The starting design is a 123-residue nanobody that has no dependable predicted position on its target, a DUF3077 domain-containing protein from Pseudomonas. All the structures and binding effects described here come from a structure prediction model, and none from a laboratory measurement.

Target sequence: MATTSQANALSDARVEISRIADSLSEQILDQQIAYAAGYIRCAQDHMLITVDHWKALTDEIEAENHSWRSRHAGQPK

Starting nanobody: DVQLVESGGGLVQPGGSLRLSCAASGFTFSDSIMGWFRQAPGKEREFIGAISASGGITFYAISEKGRFTISRDNSKNTLYLQMNSLRPEDTAVYYCAKLRSSGGNVLDAVDYWGQGTLVTVSS

Co-folded model of the target and the binder:
């Protein structure tokens, strides 16, 4: 298991990532992705996550982005 | 076939700057996380940093201390590495890399390597 501080940072980042799916528009989607990216950058800058954690979280963000856009294909922006 | 072709390497004096380019083909560039690595003579390949498919999420190895900037232009299928304040210890072959969406660690996630471009920092 990760340390308590790493576990908290990973959990916080994943909360922001989980909110991507609930975005009501493409504009909100982009904003929520930016929030999640901000958590990751902050966690990295404070040495709370490794590059492997960063890769995993980034893969999760891209998967949510792709899933959201697939579900909303053909919809007006 | 996947191809990653680095360019922009060369001889540069200490304190100088270089911008490396990596032209990508044979895959959907805009769907891939991309990374930069380097390998100095006699050393293991070292991770420099990576950038998300959209370009909005970047990671940099601490050893670079803010001197390097990774960017991409998905309309040109091109990955970039801007290197500033170059030092002799930055002398290495620089590789761009395509990372797969799944994998344990960064090195194990590399799908394809470029051929490399040599950067020499010397007086």
């Amino acid at each position: 298991m990760a340390t308590t501080s790493q576990a908290n940072a990973l959990s916080d980042a994943r909360v922001e990532i989980s909110r991507i799916a609930d975005s009501l528009s493409e504009q909100i989607l982009d904003q929520q992705i930016a929030y999640a990216a901000g958590y990751i950058r902050c966690a990295q800058d404070h040495m709370l996550i490794t590059v492997d954690h960063w890769k995993a979280l980034t893969d999760e963000i891209e998967a949510e982005n792709h899933s959201w856009r697939s579900r909303h294909a053909g919809q007006p922006k | 076939d996947v191809q990653l072709v680095e360019s922009g390497g060369g001889l540069v004096q200490p304190g100088g700057s270089l911008r490396l380019s990596c032209a990508a083909s044979g895959f959907t560039f805009s769907d891939s996380i991309m990374g930069w690595f380097r390998q100095a003579p006699g050393k293991e390949r070292e991770f420099i940093g990576a950038i998300s498919a959209s370009g909005g999420i970047t990671f940099y190895a601490i050893s670079e201390k803010g001197r390097f900037t990774i960017s991409r232009d998905n309309s040109k299928n091109t990955l970039y590495l801007q290197m500033n304040s170059l030092r002799p210890e930055d002398t290495a072959v620089y590789y761009c890399a395509k990372l797969r969406s799944s994998g344990g660690n960064v090195l194990d996630a590399v799908d394809y390597w470029g051929q490399g471009t040599l950067v020499t920092v010397s007086s």

Residues are numbered sequentially along each chain, without an antibody numbering scheme. Each mutant is built on and compared with the parent sequence, meaning the best design so far.

When F59M is applied, binding is predicted to weaken. This edit trades an aromatic ring in CDR2, the nanobody's second binding loop, for a flexible methionine. Neither version has a reliable pose, so contacts cannot explain the difference. The starting design remains the parent sequence.

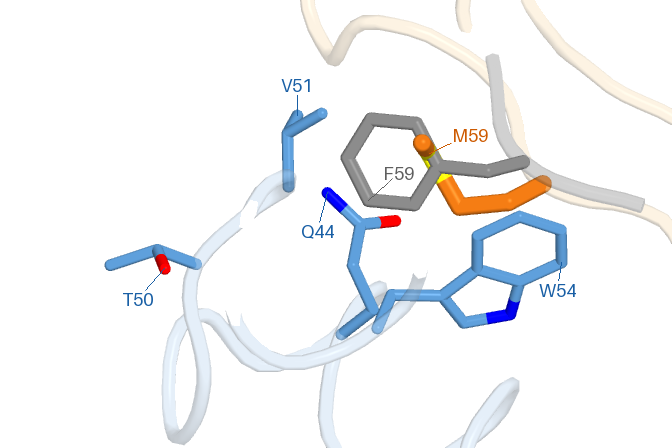
F59M, with the old side chain in gray, the new one in orange, and target residues Q44, T50, V51 and W54 in blue. Only one of the repeated predictions is pictured each time, with dashes for its possible hydrogen bonds; the discussion ignores those that don't recur across predictions.

In predicted binding, the I57L/V106I/A109S mutant is improved, and the nanobody now takes up a defined position. In CDR2, L57 nestles against target A37, I40, W54 and I61, a hydrophobic patch on the helices that suits leucine. In CDR3, I106 rests on target V51 and makes a backbone hydrogen bond to target D52, while S109 grazes target K55. The gain cannot be assigned to any one edit, and all three carry forward.

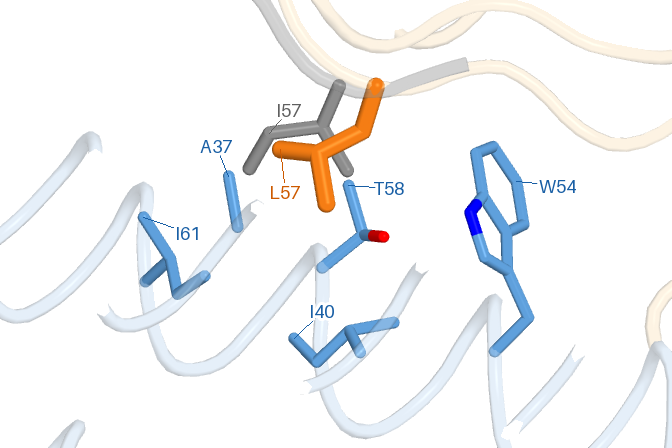
I57L among target residues A37, I40, W54, T58 and I61.

There is reason to expect that I33N leaves binding about the same. In CDR1, isoleucine lies against target W54, K55 and T58, whereas asparagine hydrogen bonds to target D59. The polar bond may roughly repay the lost packing. The parent sequence keeps I33.

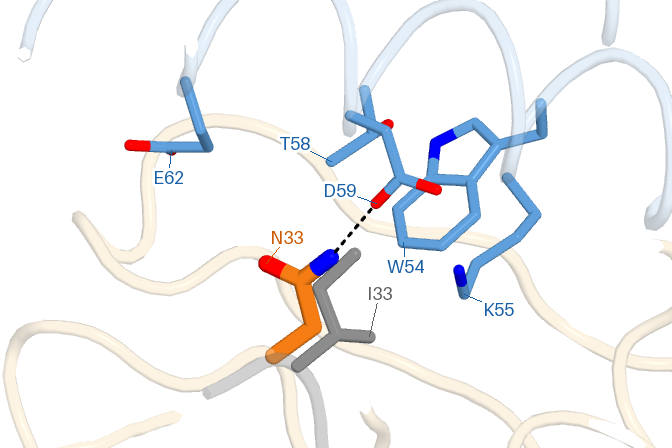
I33N beside target W54, K55, T58, D59 and E62.

For G103F, the prediction is weaker binding than the parent sequence. This CDR3 glycine only brushes target D59, and with phenylalanine the nanobody can no longer be placed reliably. The loop may need glycine's flexibility or lack room for a ring, and the edit is dropped.

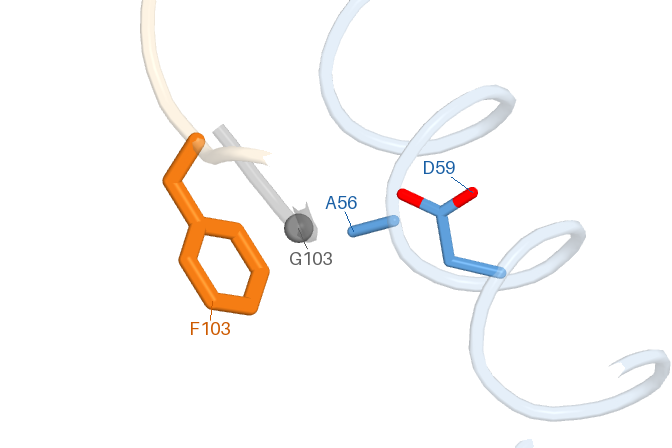
G103F laid onto the parent sequence's pose, near target A56 and D59.

When it comes to S52Y, modelled binding gets worse. The small CDR2 serine sits just within reach of target W54, T58 and E62. Tyrosine leaves the pose uncertain, plausibly because it is too large for that gap, so S52 stays.

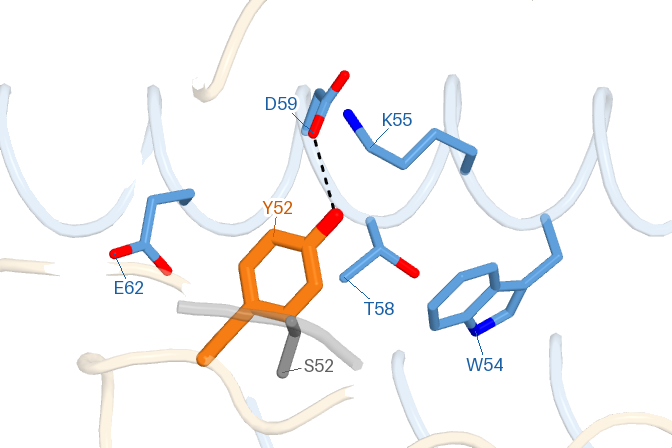
S52Y with target W54, K55, T58, D59 and E62.

With S109Y applied, binding is expected to weaken sharply. Serine at this CDR3 position makes only glancing contact with target K55, yet the tyrosine mutant has no convincing placement. A lightly touching residue may still have little room to grow. The edit is discarded.

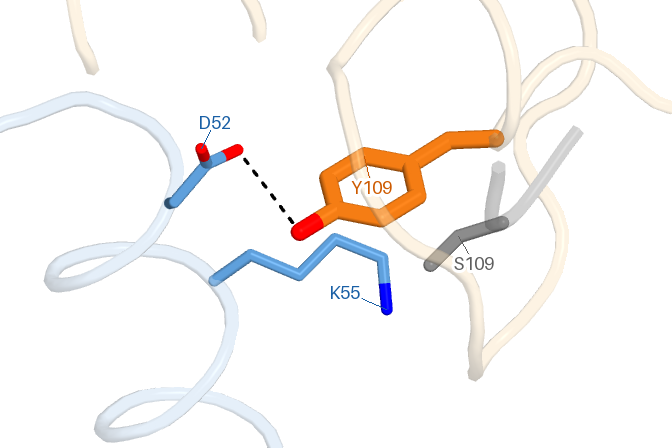
S109Y near target D52 and K55.

Binding-wise, the I33A/T58S/R100Y mutant is predicted to be impaired. In the parent sequence, I33 leans on target W54, K55 and T58. The nanobody's own T58 makes backbone hydrogen bonds to target Q44 and W54, and its R100 makes one to target K55. Changing all three leaves no trustworthy pose and no way to single out a cause. None is kept.

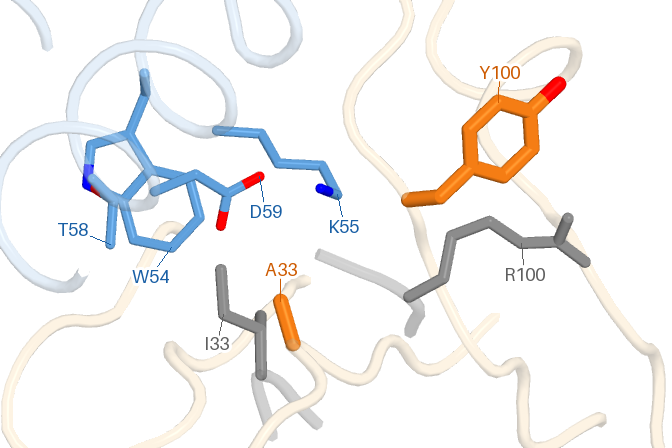
I33A and R100Y with target W54, K55, T58 and D59.

We can expect T58L/G103M/S109Q to make binding weaker. Larger side chains replace nanobody T58, with its backbone bonds to target Q44 and W54, and nanobody G103 and S109, which skim target D59 and K55 respectively. The pose becomes unreliable, perhaps through crowding, and the parent sequence stands.

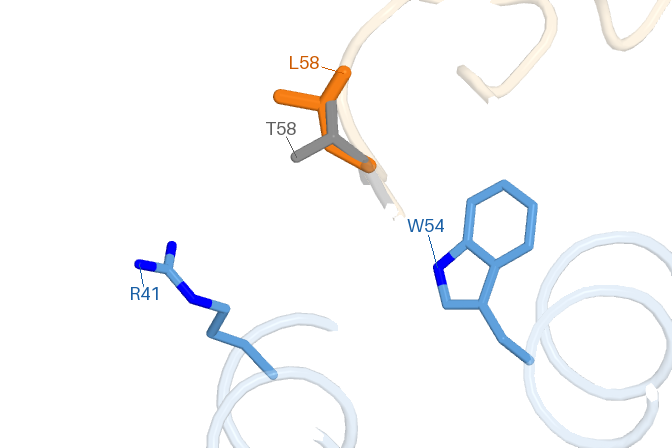
T58L in the nanobody, beside target R41 and W54.

For N105T, the computed verdict is improved binding. The CDR3 asparagine presses against target D52, while threonine hardly reaches it, so the contacts do not explain the gain. The shorter, branched side chain might suit the loop's shape better. N105T joins the parent sequence.

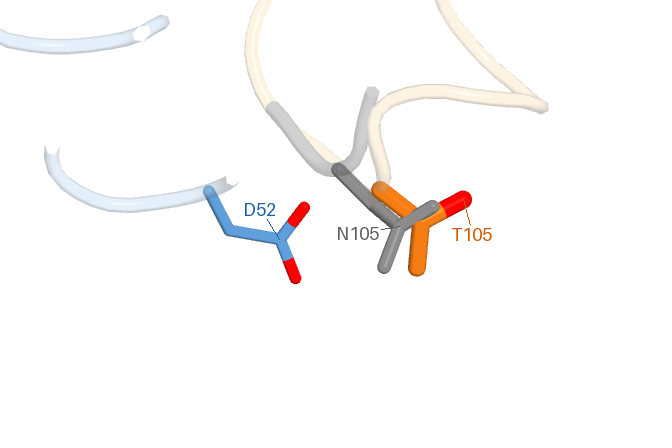
N105T next to target D52.

As for L57I, predicted binding gets worse. Restoring the original isoleucine keeps contact with target A37, W54 and I61 but loses target I40. Elsewhere, nanobody K65 gains a salt bridge to target D45 and nanobody S102 a backbone hydrogen bond to target K55, without making up the difference.

This reversal isolates one edit from I57L/V106I/A109S and supports a contribution from leucine. The two side chains have the same atoms, but leucine branches farther from the backbone, which probably lets it fill the patch more completely. L57 stays.

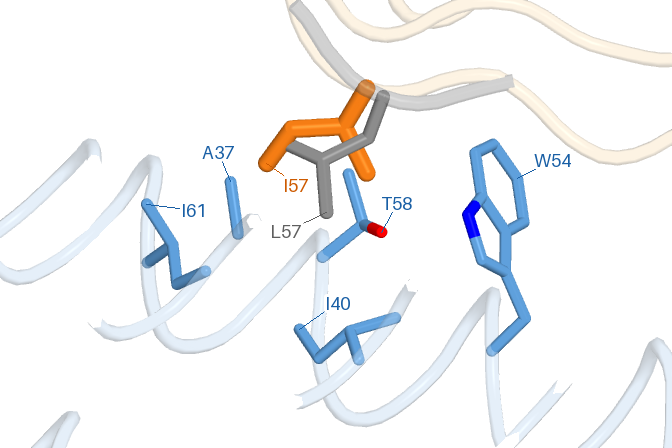
L57I among target A37, I40, W54, T58 and I61.

When G56V is applied, binding is predicted to strengthen. Like the glycine before it, this CDR2 valine only grazes target A37. The new contact appears elsewhere, as nanobody framework residue I62 settles against target M47. That suggests an indirect effect, perhaps a stiffer loop that adjusts how the nanobody sits. G56V carries forward.

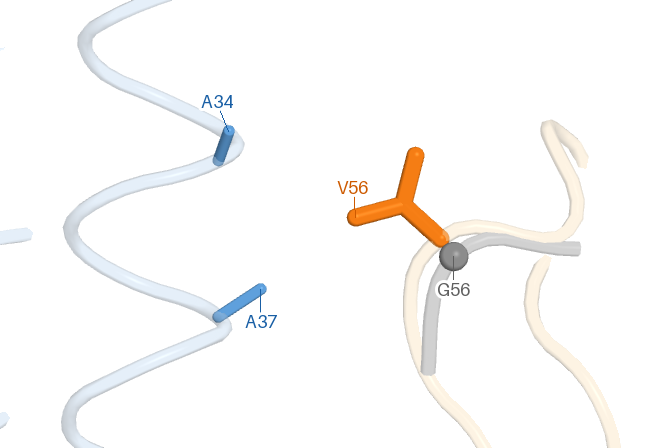
G56V near target A34 and A37.

In modelled binding, the D31I/T105I/S109H mutant is severely impaired. The three original residues lightly touch target H66, D52 and K55 respectively, and their replacement leaves no credible pose. Position 109 again receives a bulky ring, but its effect cannot be separated from those of the two isoleucines. All three edits are dropped.

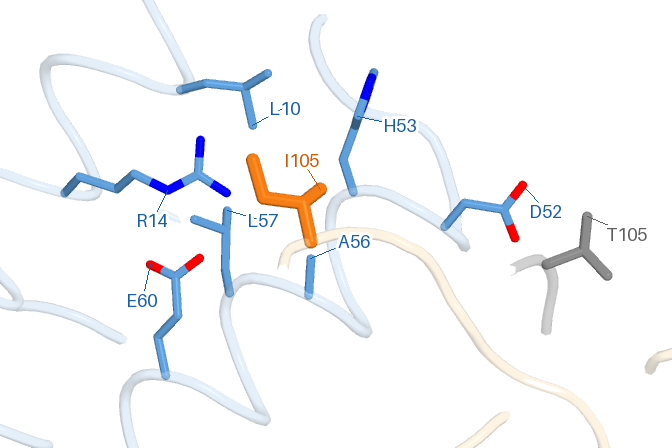
T105I laid onto the parent sequence's pose, with target residues including D52, H53, A56 and L57.

There is reason to expect that S52K/S101D/I106W makes binding much weaker. Where serine made only light contact, K52 lies along target W54, T58 and E62, hydrogen bonds to target T58 and the K55 backbone, and forms a salt bridge with target D59. Nanobody position 101 goes from brushing target K55 and D59 to brushing K55 and D52. Nanobody W106 adds target W54 to isoleucine's contacts with V51 and K55, but loses the backbone bond to target D52.

The whole pose also shifts. Nanobody S54, L57 and F59 gain contacts with target E62, T58 and R41 respectively, while nanobody I33 leaves target W54 and T58 and framework F47 leaves target V51. The new interactions look attractive, but they seem not to repay the disturbed fit. The parent sequence is unchanged.

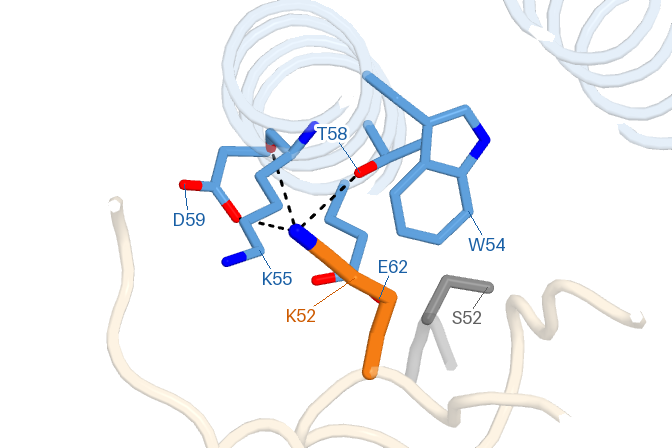
S52K with target W54, K55, T58, D59 and E62.

For D31T/F59V/L99I, the prediction is weakened binding. Nanobody F59 spans target Q44, T50, V51 and W54, and the smaller valine no longer reaches T50. Nanobody position 31 loses its faint touch on target H66, while I99 rests on target K55 as leucine did. Nanobody T105 and I106 gain packing against target D52 and W54 respectively. Losing the ring is a plausible cause, though it is not isolated here, and none of the edits is kept.

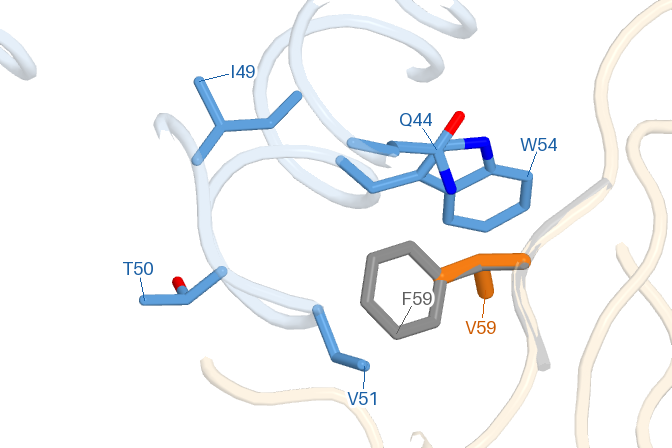
F59V beside target Q44, I49, T50, V51 and W54.

When it comes to S101W, computed binding gets far worse. The CDR3 serine skims target K55 and D59, whereas tryptophan lies against K55 and hydrogen bonds to target D52. Nanobody S54 also gains a hydrogen bond to target E62. However, target K55 loses both its packing with nanobody L99 and its backbone bond with nanobody R100, and nanobody I33 parts from target T58. The large ring appears to make its contacts at the expense of more useful ones, so S101 stays.

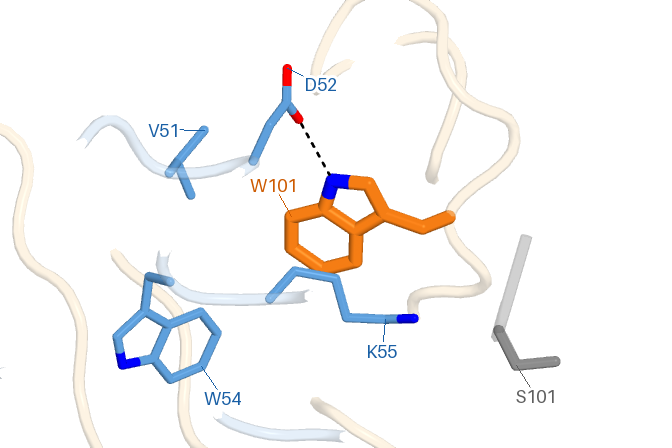
S101W, with the old binder laid onto the new pose, near target V51, D52, W54 and K55.

With A53H/S101D/I106H applied, binding is expected to weaken greatly. In the parent sequence, A53 makes a backbone hydrogen bond to target E62, and S101 lies lightly by target K55 and D59. Nanobody I106 covers target V51 and K55 and has a backbone bond to target D52. The mutant has no dependable pose. Polar histidine may suit target V51 poorly, and aspartate may be repelled by the nearby acidic residues, but neither is tested alone. The edits are discarded.

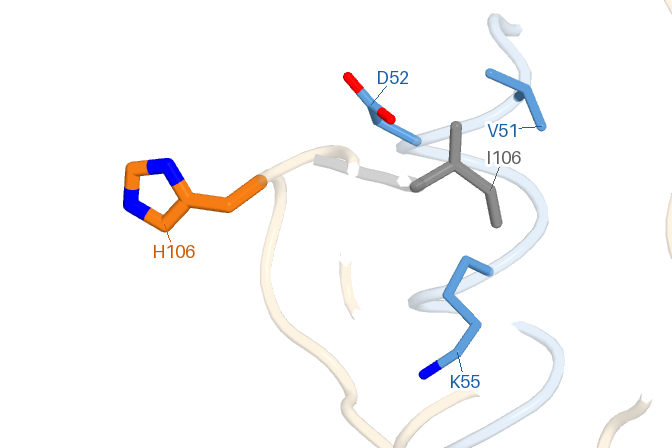
I106H laid onto the parent sequence's pose, with target V51, D52 and K55.

Binding-wise, the L107Y mutant is predicted to be essentially unchanged. Neither leucine nor tyrosine at this CDR3 position keeps a consistent contact with the target, which probably explains why a ring is tolerated. The parent sequence retains L107.

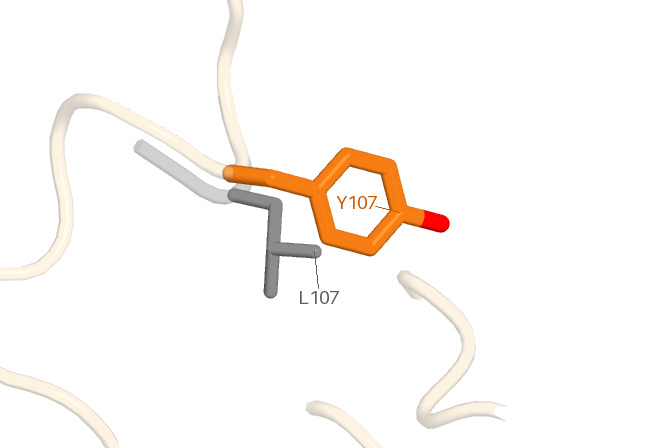
L107Y, with no target residue close enough to be drawn.

We can expect S101H to make binding neither clearly stronger nor weaker. Histidine replaces serine's light contacts with target K55 and D59 with a hydrogen bond to D59. This position seems able to hold a ring smaller than tryptophan's, but the bond brings no evident benefit, perhaps because both partners must give up bonds to water. The edit is not kept.

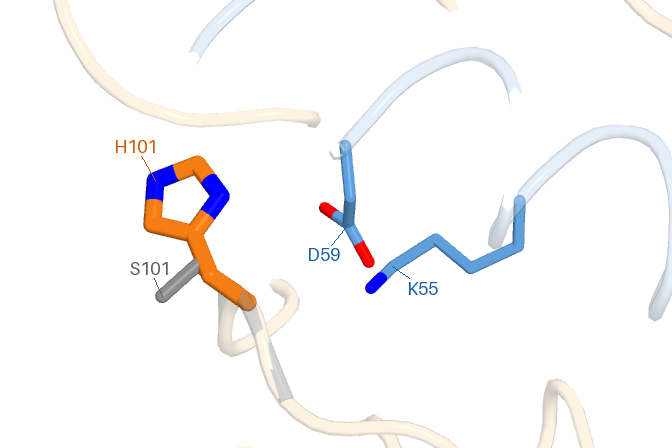
S101H beside target K55 and D59.

For A53G, computed binding is about level with the parent sequence. The CDR2 alanine's backbone hydrogen bond to target E62 fades to a passing touch with glycine, suggesting that this bond contributes little. A53 remains.

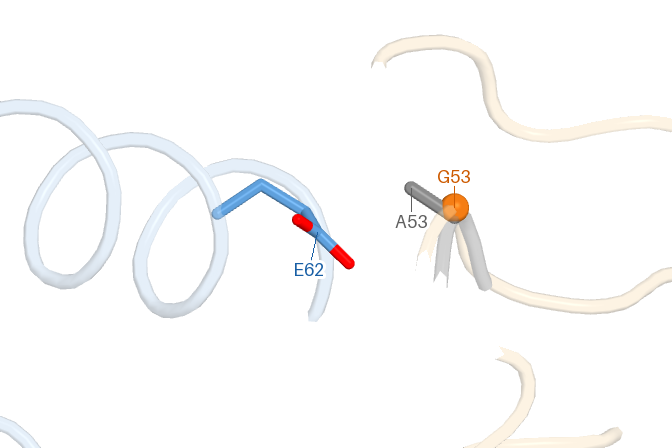
A53G next to target E62.

The best design overall is G56V/I57L/N105T/V106I/A109S. It is predicted to bind far better than the starting nanobody, although confidence in its modelled interface is only moderate.

Final sequence: DVQLVESGGGLVQPGGSLRLSCAASGFTFSDSIMGWFRQAPGKEREFIGAISASGVLTFYAISEKGRFTISRDNSKNTLYLQMNSLRPEDTAVYYCAKLRSSGGTILDSVDYWGQGTLVTVSS

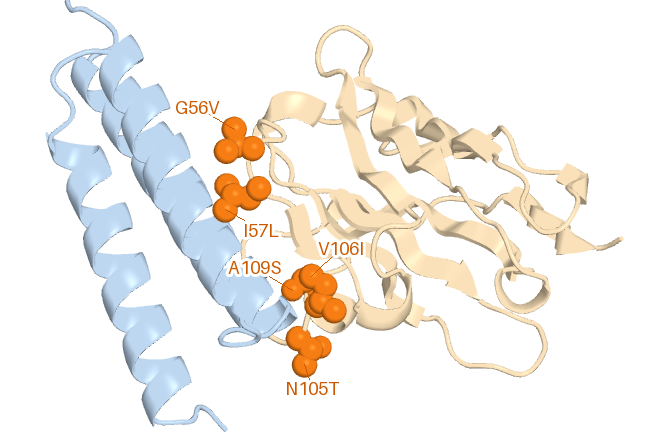
The final complex, with the target in pale blue, the nanobody in pale orange, and side chains that differ from the start as orange spheres.

The predictions favor a binder that fits hydrophobic side chains closely around target W54 and V51. CDR2 supplies much of this fit. Leucine at 57 covers target A37, I40, W54 and I61 better than isoleucine does, the F59 ring spans target Q44, T50, V51 and W54, and nanobody A50 also meets W54. Nanobody I33 lies across target W54, K55 and T58, though asparagine does about as well there. From the framework, F47 and I62 reach target V51 and M47.

In CDR3, the favored design sets aliphatic L99 against target K55 and I106 against target V51 and K55. Backbone hydrogen bonds link nanobody R100 and S102 to target K55, nanobody I106 to target D52, and CDR2's T58 to target Q44 and W54, so loop shape probably matters alongside side-chain chemistry. Valine at nanobody position 56 and threonine at 105 are each favored despite scarcely touching the target.

The predictions argue against large aromatic residues at nanobody positions 52, 103 and 109, and against tryptophan at 101, with serine or glycine serving well at these sites. They also give little reason to chase polar bonds to target D52, D59 and E62 with new side chains, since those mutants at best break even. What they favor is a closer fit to the hydrophobic patch that leaves the surrounding packing and the backbone bonds around target W54 and K55 intact.